Biochemist: The target is biotin carboxyl carrier protein from Bacillaceae, possibly just one domain: MLKPIHAIECAQNGTIEQVYIQKNSYVYEWERLFLVKTEDGKLIDVSIGASGHITEINVTAGDPINGKLPLALLQDDFVITGSD

The starting binder is an antibody Fv: VH: EVQLQESGPGLVKPSETLSLTCTVSGDSINGGAWNWIRQPPGRALEWMGYILASGQTNYSLSLRSRITISRDTSKNQYSLRLSSVTAADTAMYYCALIGRGRQLLNYWGQGTTVTVSS VL: DIVLTQSPSSLSASVGDRVTITCRASESLDSDFGKRLHWFQQKPGKAPKLLIYLASTLQSGVPSRFSGSGSGTDFTLTISSLQPEDFATYYCQQSYTPLLTFGQGTKLEIK

Predicted complex (target, then binder):
């Protein structure tokens, strides 16, 4: 069964302040993936409630973002470990 | 097989800092969330916080001003510091690891009792 | 913080009984990544043991008499035929946010 690919997005407009991940990084749930400076000057973390491997990163530090394209893609690695 | 073991002083004086270490063995842990959970005698479990391999921490709101969790990846260990302790901090302290996959507290240490007393 | 309220606080039941424990969350635990509510069993003197994750999935090695259900804010743990070894305290725990919380616990005594 193919596991889903999740888009990592930021709904707010702003500028990428920092990228904490690279292609093929394993990330944990709630791990900080990006730091974004919003248009009003606030710093926000971008994270996701899923774990797995980063398959694609579409931004670098300094890039403007506007919520139209995903910042990165995550291949979900969740495995059901319980009995049937 | 992952194993976790808590260590540190079992007795801490009021107003001082509680300091515990969790040693993780039996598997290489390059990812995951490394938690501290406590349980006062006869009371409910209380999640305190965790640290990720990246060094990122998340702390419970009630403890945020007094807690620090740190990790030494070369020793496969992580630690808890809780400052300004009172008798209310007397509890069993567990280290626990969320392994591969989502948010499953599958791996727990045996726990260590810390008593706050003069 | 998400508050989890369990009921009852304690109960006594006989071997063979069907037991139901509830957990109510202060906000919905439904996410794109599952229903973020989990159940633990803790026997006296022991660390907690995961029973059910993502509301309804049995952890490996857990007997099939345990089951979980629910969605949104309301979740239930059921033991279909209580056994003597099920004497324990049961906790729900949420992972909907990065700040994890436990319920207050339900103590189950077996007669």
């Amino acid at each position: 069964m193919l596991k889903p690919i999740h888009a990592i997005e930021c709904a707010q407009n702003g500028t990428i302040e920092q990228v904490y991940i690279q292609k093929n990084s394993y990330v944990y749930e709630w791990e900080r993936l990006f730091l974004v400076k919003t248009e009003d000057g606030k710093l926000i973390d971008v994270s996701i409630g899923a774990s797995g491997h980063i398959t694609e990163i579409n931004v670098t530090a300094g890039d403007p973002i506007n919520g139209k394209l995903p910042l990165a893609l995550l291949q979900d690695d969740f495995v059901i470990t319980g009995s049937d | 097989e992952v194993q976790l073991q808590e260590s540190g002083p079992g007795l801490v004086k009021p107003s001082e800092t509680l300091s515990l270490t969790c040693t993780v063995s039996g598997d290489s842990i390059n990812g995951g969330a490394w938690n501290w959970i406590r349980q006062p005698p006869g009371r409910a479990l209380e999640w305190m916080g965790y640290i990720l391999a990246s060094g990122q921490t998340n702390y419970s709101l009630s403890l945020r001003s007094r807690i620090t969790i740190s990790r030494d990846t070369s020793k496969n260990q992580y630690s808890l510091r809780l400052s300004s302790v009172t008798a209310a901090d007397t509890a069993m302290y567990y280290c626990a690891l969320i392994g591969r996959g989502r948010q499953l507290l599958n791996y727990w240490g045996q726990g260590t009792t810390v008593t706050v007393s003069s | 913080d998400i508050v989890l309220t369990q009921s009852p606080s304690s109960l006594s039941a006989s071997v063979g009984d069907r037991v139901t424990i509830t957990c109510r969350a202060s906000e919905s635990l439904d996410s794109d990544f599952g229903k973020r509510l989990h159940w633990f069993q803790q026997k006296p003197g022991k660390a907690p043991k995961l029973l059910i994750y993502l509301a309804s999935t049995l952890q490996s090695g857990v007997p099939s008499r345990f089951s979980g259900s629910g969605s949104g804010t309301d979740f239930t743990l059921t033991i279909s035929s209580l056994q003597p070894e099920d004497f324990a305290t049961y906790y729900c725990q949420q992972s909907y946010t990065p700040l994890l919380t436990f319920g207050q616990g339900t103590k189950l005594e077996i007669k």

How does it sit?

Structural biologist: Every structure and outcome here is computed, not measured in an assay. H: and L: mark the binder's heavy and light chains, each numbered sequentially; target residues have no prefix.

H:A33 and H:I98 rest against Y28, H:Q56 hydrogen-bonds to the backbone of W30 and R32, and H:R102 pairs with D76. L:F33 lies against H6, I48, G49 and A50, while L:R36 pairs with E29. L:Y53 and L:L54 meet F78, and L:P98 meets W30.

Biochemist: Would S to Y at position H:54, with R to N at position L:36, strengthen the grip?

Structural biologist: No, the predicted grip is far weaker. H:S54 only grazes E31, but L:R36 makes a salt bridge to E29 and bonds to the G49 backbone. Short, neutral asparagine cannot replace that bridge, and tyrosine may crowd its neighbours. The variant cannot be placed reliably, and either edit could be responsible.

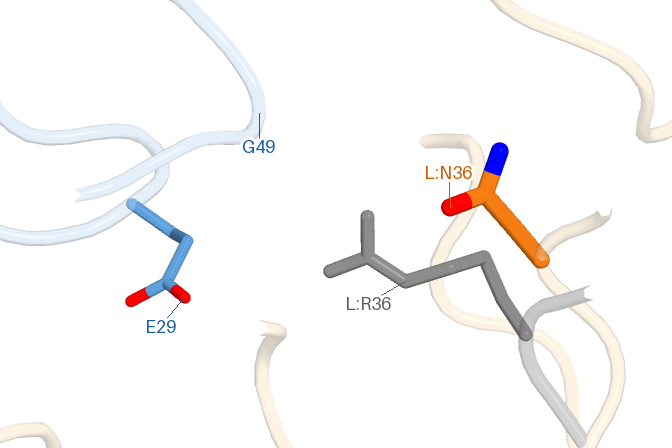
R to N at position L:36 near E29 and G49, with the old side chain gray, the new one orange and target residues blue. In every panel, a dashed line is a polar contact in that particular model; the description keeps to bonds found in a majority of the models.

Biochemist: Is Y to F at position L:53, with L to G at position L:58, going to bind worse?

Structural biologist: No, about equally in the model. Framework residue L:53 loses its hydrogen bonds to T81 and G82 and now only brushes F78 and I80, while L:58 loses a faint touch on G82. A new bond from H:Q103 to S51 may compensate. The starting sequence remains the working design.

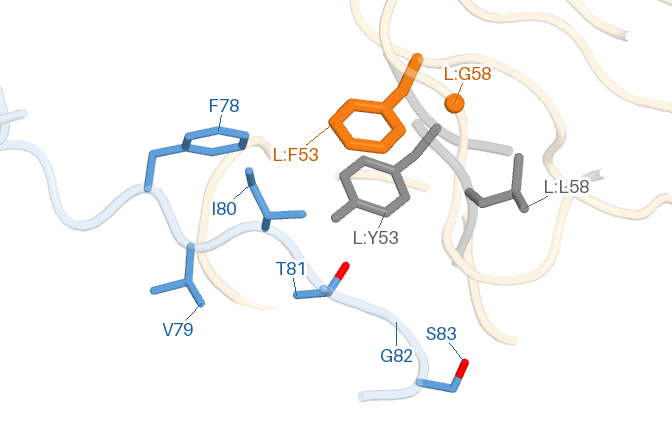
Y to F at position L:53 and L to G at position L:58, beside F78 through S83.

Biochemist: Does G to K at position H:101 tend to improve or spoil binding?

Structural biologist: It seems to do neither in the prediction, and is not kept. In CDR-H3, glycine skims Y26, Y28, S51 and D77; lysine skims Y26, D77 and F78 without forming a salt bridge. H:Q56 also loses its packing against E31.

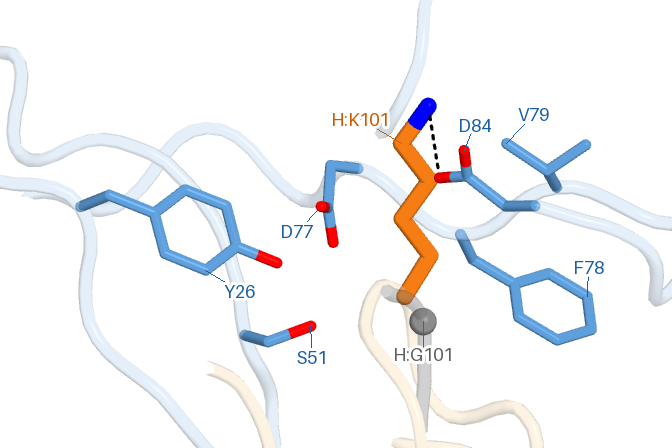
G to K at position H:101, with Y26, D77 and F78.

Biochemist: Does A to G at position H:53 gain or lose affinity?

Structural biologist: It gains predicted affinity and enters the working design. Alanine has no lasting contact, whereas glycine lightly touches Y28, although H:Q56 loses its bond to W30. Removing the methyl may let CDR-H2 settle differently, but the contacts alone don't explain the gain.

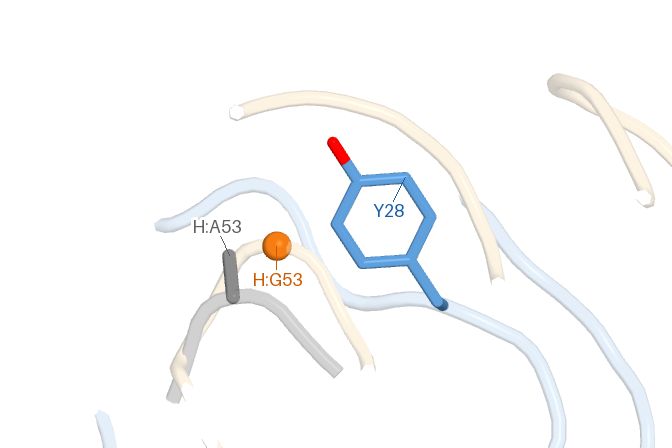
A to G at position H:53, beside Y28.

Biochemist: Would N to D at position H:106 strengthen the grip?

Structural biologist: No, it weakens the modelled grip. Neither residue holds the target. Elsewhere, H:R100 gains a hydrogen bond to Y28 and H:R102 loses its packing against E29. The negative charge may disturb this arginine-rich loop indirectly.

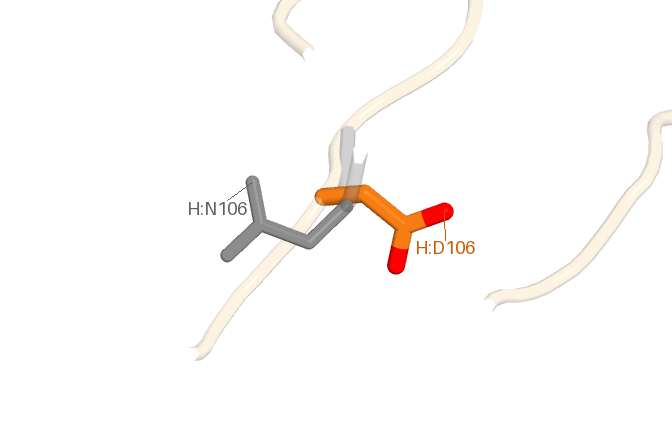
N to D at position H:106, with the old binder laid onto the new pose and no target residue close enough to draw.

Biochemist: Is N to S at position H:30, with Q to R at position H:103, going to bind worse?

Structural biologist: No, computed binding is about equal, so the pair is left out. The H:30 backbone loses its hydrogen bond to Y28, while H:R100 comes to rest against that ring. Neither glutamine nor arginine at H:103 engages the target steadily here.

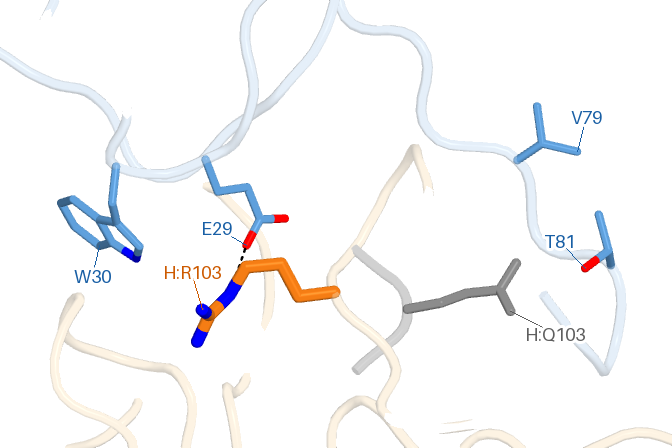
Q to R at position H:103, with E29, W30, V79 and T81.

Biochemist: Does N to S at position H:30 alone improve or spoil binding?

Structural biologist: Neither, by prediction, and asparagine stays. The backbone bond to Y28 disappears again, which suggests it contributes little.

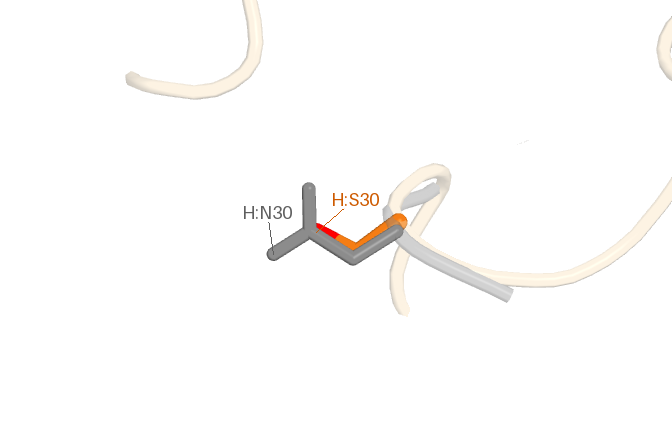
N to S at position H:30, with no target residue close enough to draw.

Biochemist: Does Q to R at position H:103, with Y to G at position L:96, gain or lose affinity?

Structural biologist: It gains computed affinity, and both edits join the working design. Unlike the glutamine, H:R103 lies against F78, while L:96 grazes W30 before and after. New hydrogen bonds link H:S54 to E31 and the L:T97 backbone to W30. The same arginine brings no gain alongside H:S30, so removing the bulky tyrosine may help it settle, but no variant isolates either edit.

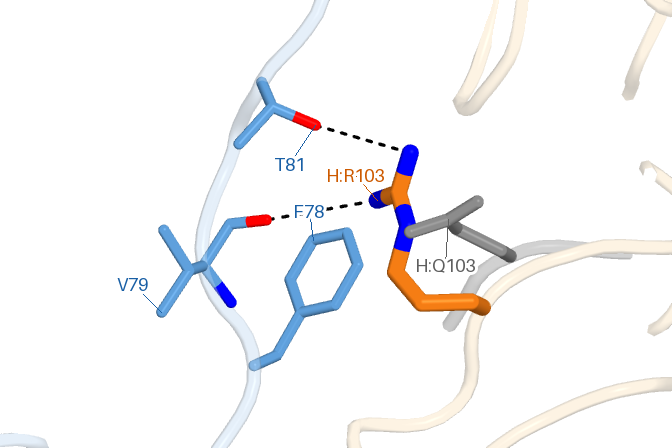
Q to R at position H:103, with F78, V79 and T81.

Biochemist: Would Q to A at position H:56 strengthen the grip?

Structural biologist: No, the predicted grip is much weaker. Glutamine lies along R32 and bonds to its backbone; alanine does neither. Bonds from H:T57 and H:N58 to R32 also vanish, as does one from L:S95 to W30. The long polar side chain probably anchors this stretch.

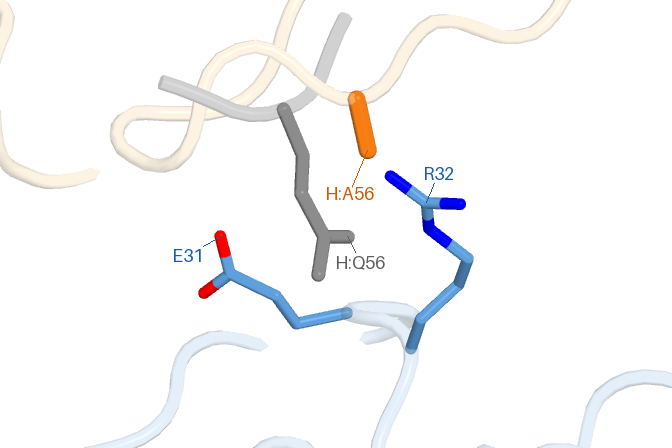
Q to A at position H:56, beside E31 and R32.

Biochemist: Is the variant with F to L at position L:33 going to bind worse?

Structural biologist: Yes, worse in the model. Leucine keeps H6, G49 and A50 but loses I48, and the pose shifts. Heavy-chain contacts rearrange, with H:R100 leaving Y26 and H:G101 bonding to E29. The broad aromatic ring seems to seat the binder better.

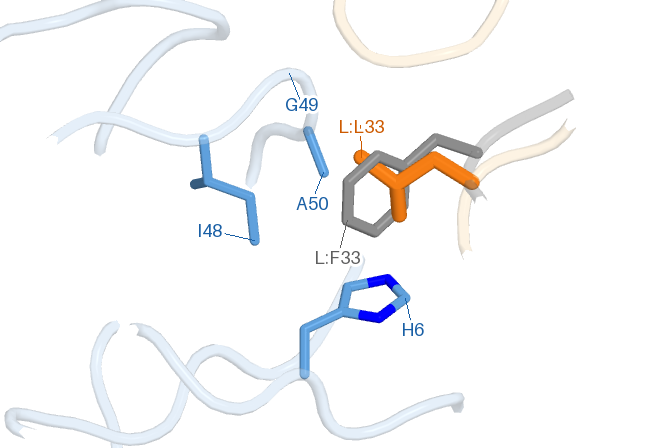
F to L at position L:33, with H6, I48, G49 and A50.

Biochemist: Does A to T at position H:33 improve or spoil binding?

Structural biologist: It improves predicted binding and is carried forward. Alanine has no stable contact by this stage, while the larger threonine just reaches Y28. H:S54 trades its E31 bond for packing against Y28, H:R102 meets T81, and L:Y53 bonds to the G82 backbone, so the benefit may be largely indirect.

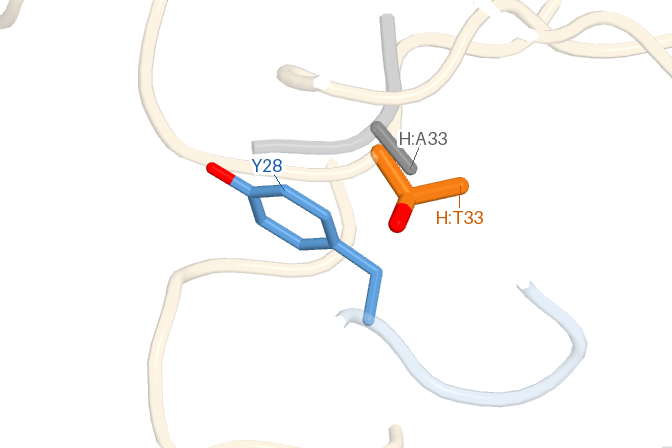
A to T at position H:33, beside Y28.

Biochemist: Does T to V at position L:97 gain or lose affinity?

Structural biologist: Neither; modelled affinity is conserved, and threonine stays. The bond to W30 comes from the backbone, and similarly shaped valine preserves it. Light-chain bonds to T81, G82 and S83 go, perhaps offset by heavy-chain contacts with V79 and D84.

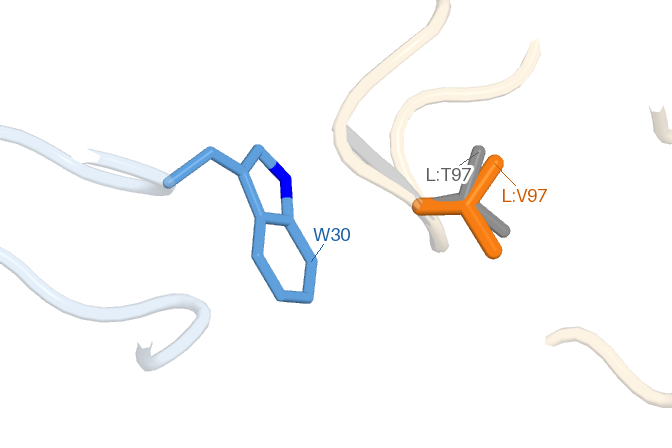
T to V at position L:97, beside W30.

Biochemist: Would N to D at position H:58, with T to S at position L:97, strengthen the grip?

Structural biologist: No, the computed grip weakens. H:58 turns its hydrogen bond with R32 into a salt bridge, and H:R102 gains one with D76. However, L:97 loses its backbone bond to W30, and H:G101 its bond to V79. The added charge pairs apparently don't cover the losses, though neither edit can be singled out.

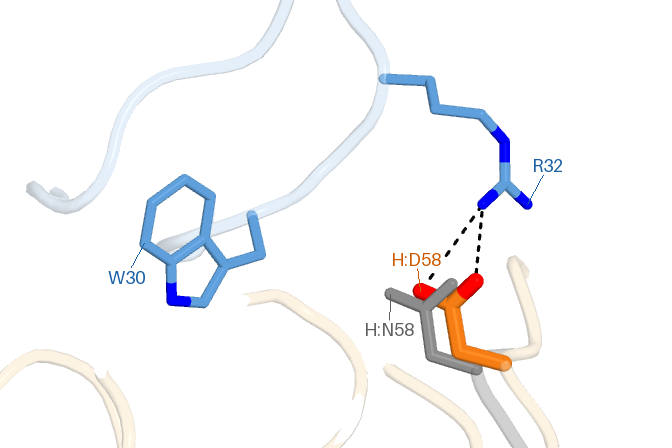
N to D at position H:58, with W30 and R32.

Biochemist: Is the variant with P to Q at position L:98 going to bind worse?

Structural biologist: Yes, it is predicted to bind worse. Both residues sit against W30, but H:R102 and L:Q59 lose contacts with T81, and L:L58 its bond to S83. Proline's rigidity may hold CDR-L3 in a shape that supports the wider interface.

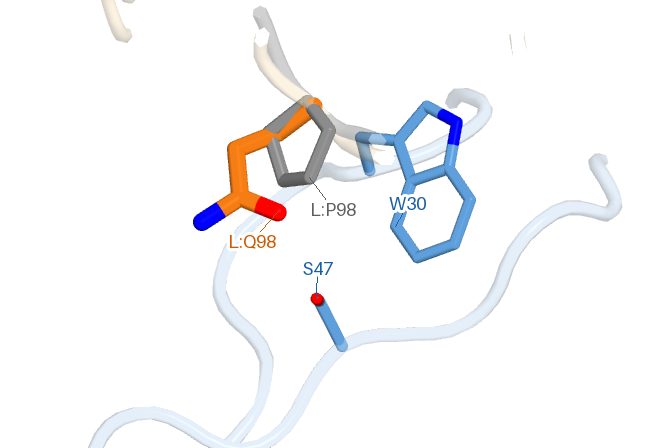
P to Q at position L:98, with W30 and S47.

Biochemist: Does G to M at position H:53, with G to R at position L:96, improve or spoil binding?

Structural biologist: It badly spoils predicted binding. Methionine presses against Y28, which glycine only brushes, but H:L52 and H:S54 lose their packing there and H:T57 its bond to R32. L:96 still only grazes W30, and H:L104 gains contact with F78. Bulk at either position may displace its neighbours.

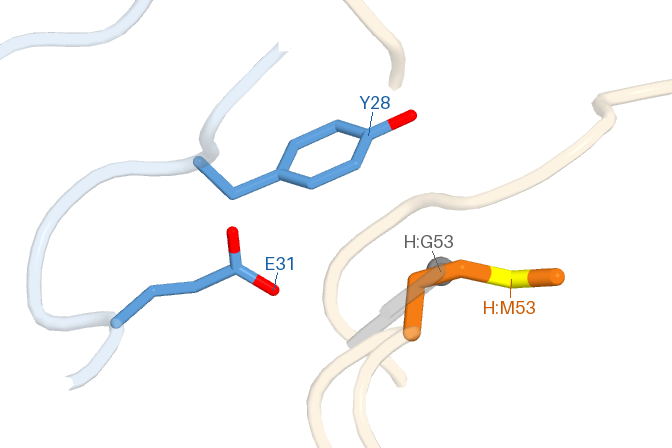
G to M at position H:53, with Y28 and E31.

Biochemist: Which design comes out best?

Structural biologist: The one combining A to T at position H:33, A to G at position H:53, Q to R at position H:103 and Y to G at position L:96. Its interface is confidently modelled, and it is predicted to bind far better than the start: VH: EVQLQESGPGLVKPSETLSLTCTVSGDSINGGTWNWIRQPPGRALEWMGYILGSGQTNYSLSLRSRITISRDTSKNQYSLRLSSVTAADTAMYYCALIGRGRRLLNYWGQGTTVTVSS VL: DIVLTQSPSSLSASVGDRVTITCRASESLDSDFGKRLHWFQQKPGKAPKLLIYLASTLQSGVPSRFSGSGSGTDFTLTISSLQPEDFATYYCQQSGTPLLTFGQGTKLEIK

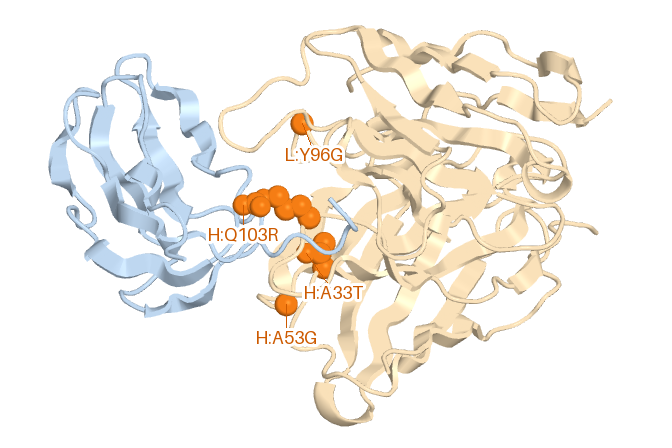
The whole final complex, target pale blue and binder pale orange, with side chains that differ from the start as orange spheres.

Biochemist: What does this target want from a binder?

Structural biologist: The predictions favor glutamine at H:56 to hold R32, an aromatic ring at L:33 across H6 and I48 to A50, and proline at L:98 beside W30. Around Y28, they favor glycine at H:53 and threonine at H:33.

In the best model, arginines meet the acidic residues: L:R36 pairs with E29, and H:R103 with E29 and D76 while lying against F78. Their value, like that of glycine at L:96, is inferred from paired edits. Backbone hydrogen bonds along V79 to S83 round out the interface.

The predictions argue against trimming H:56 or L:33, adding bulk at H:53 and L:96 together, or placing an acid at H:106. They also caution against judging an edit by one new salt bridge without checking what is lost elsewhere.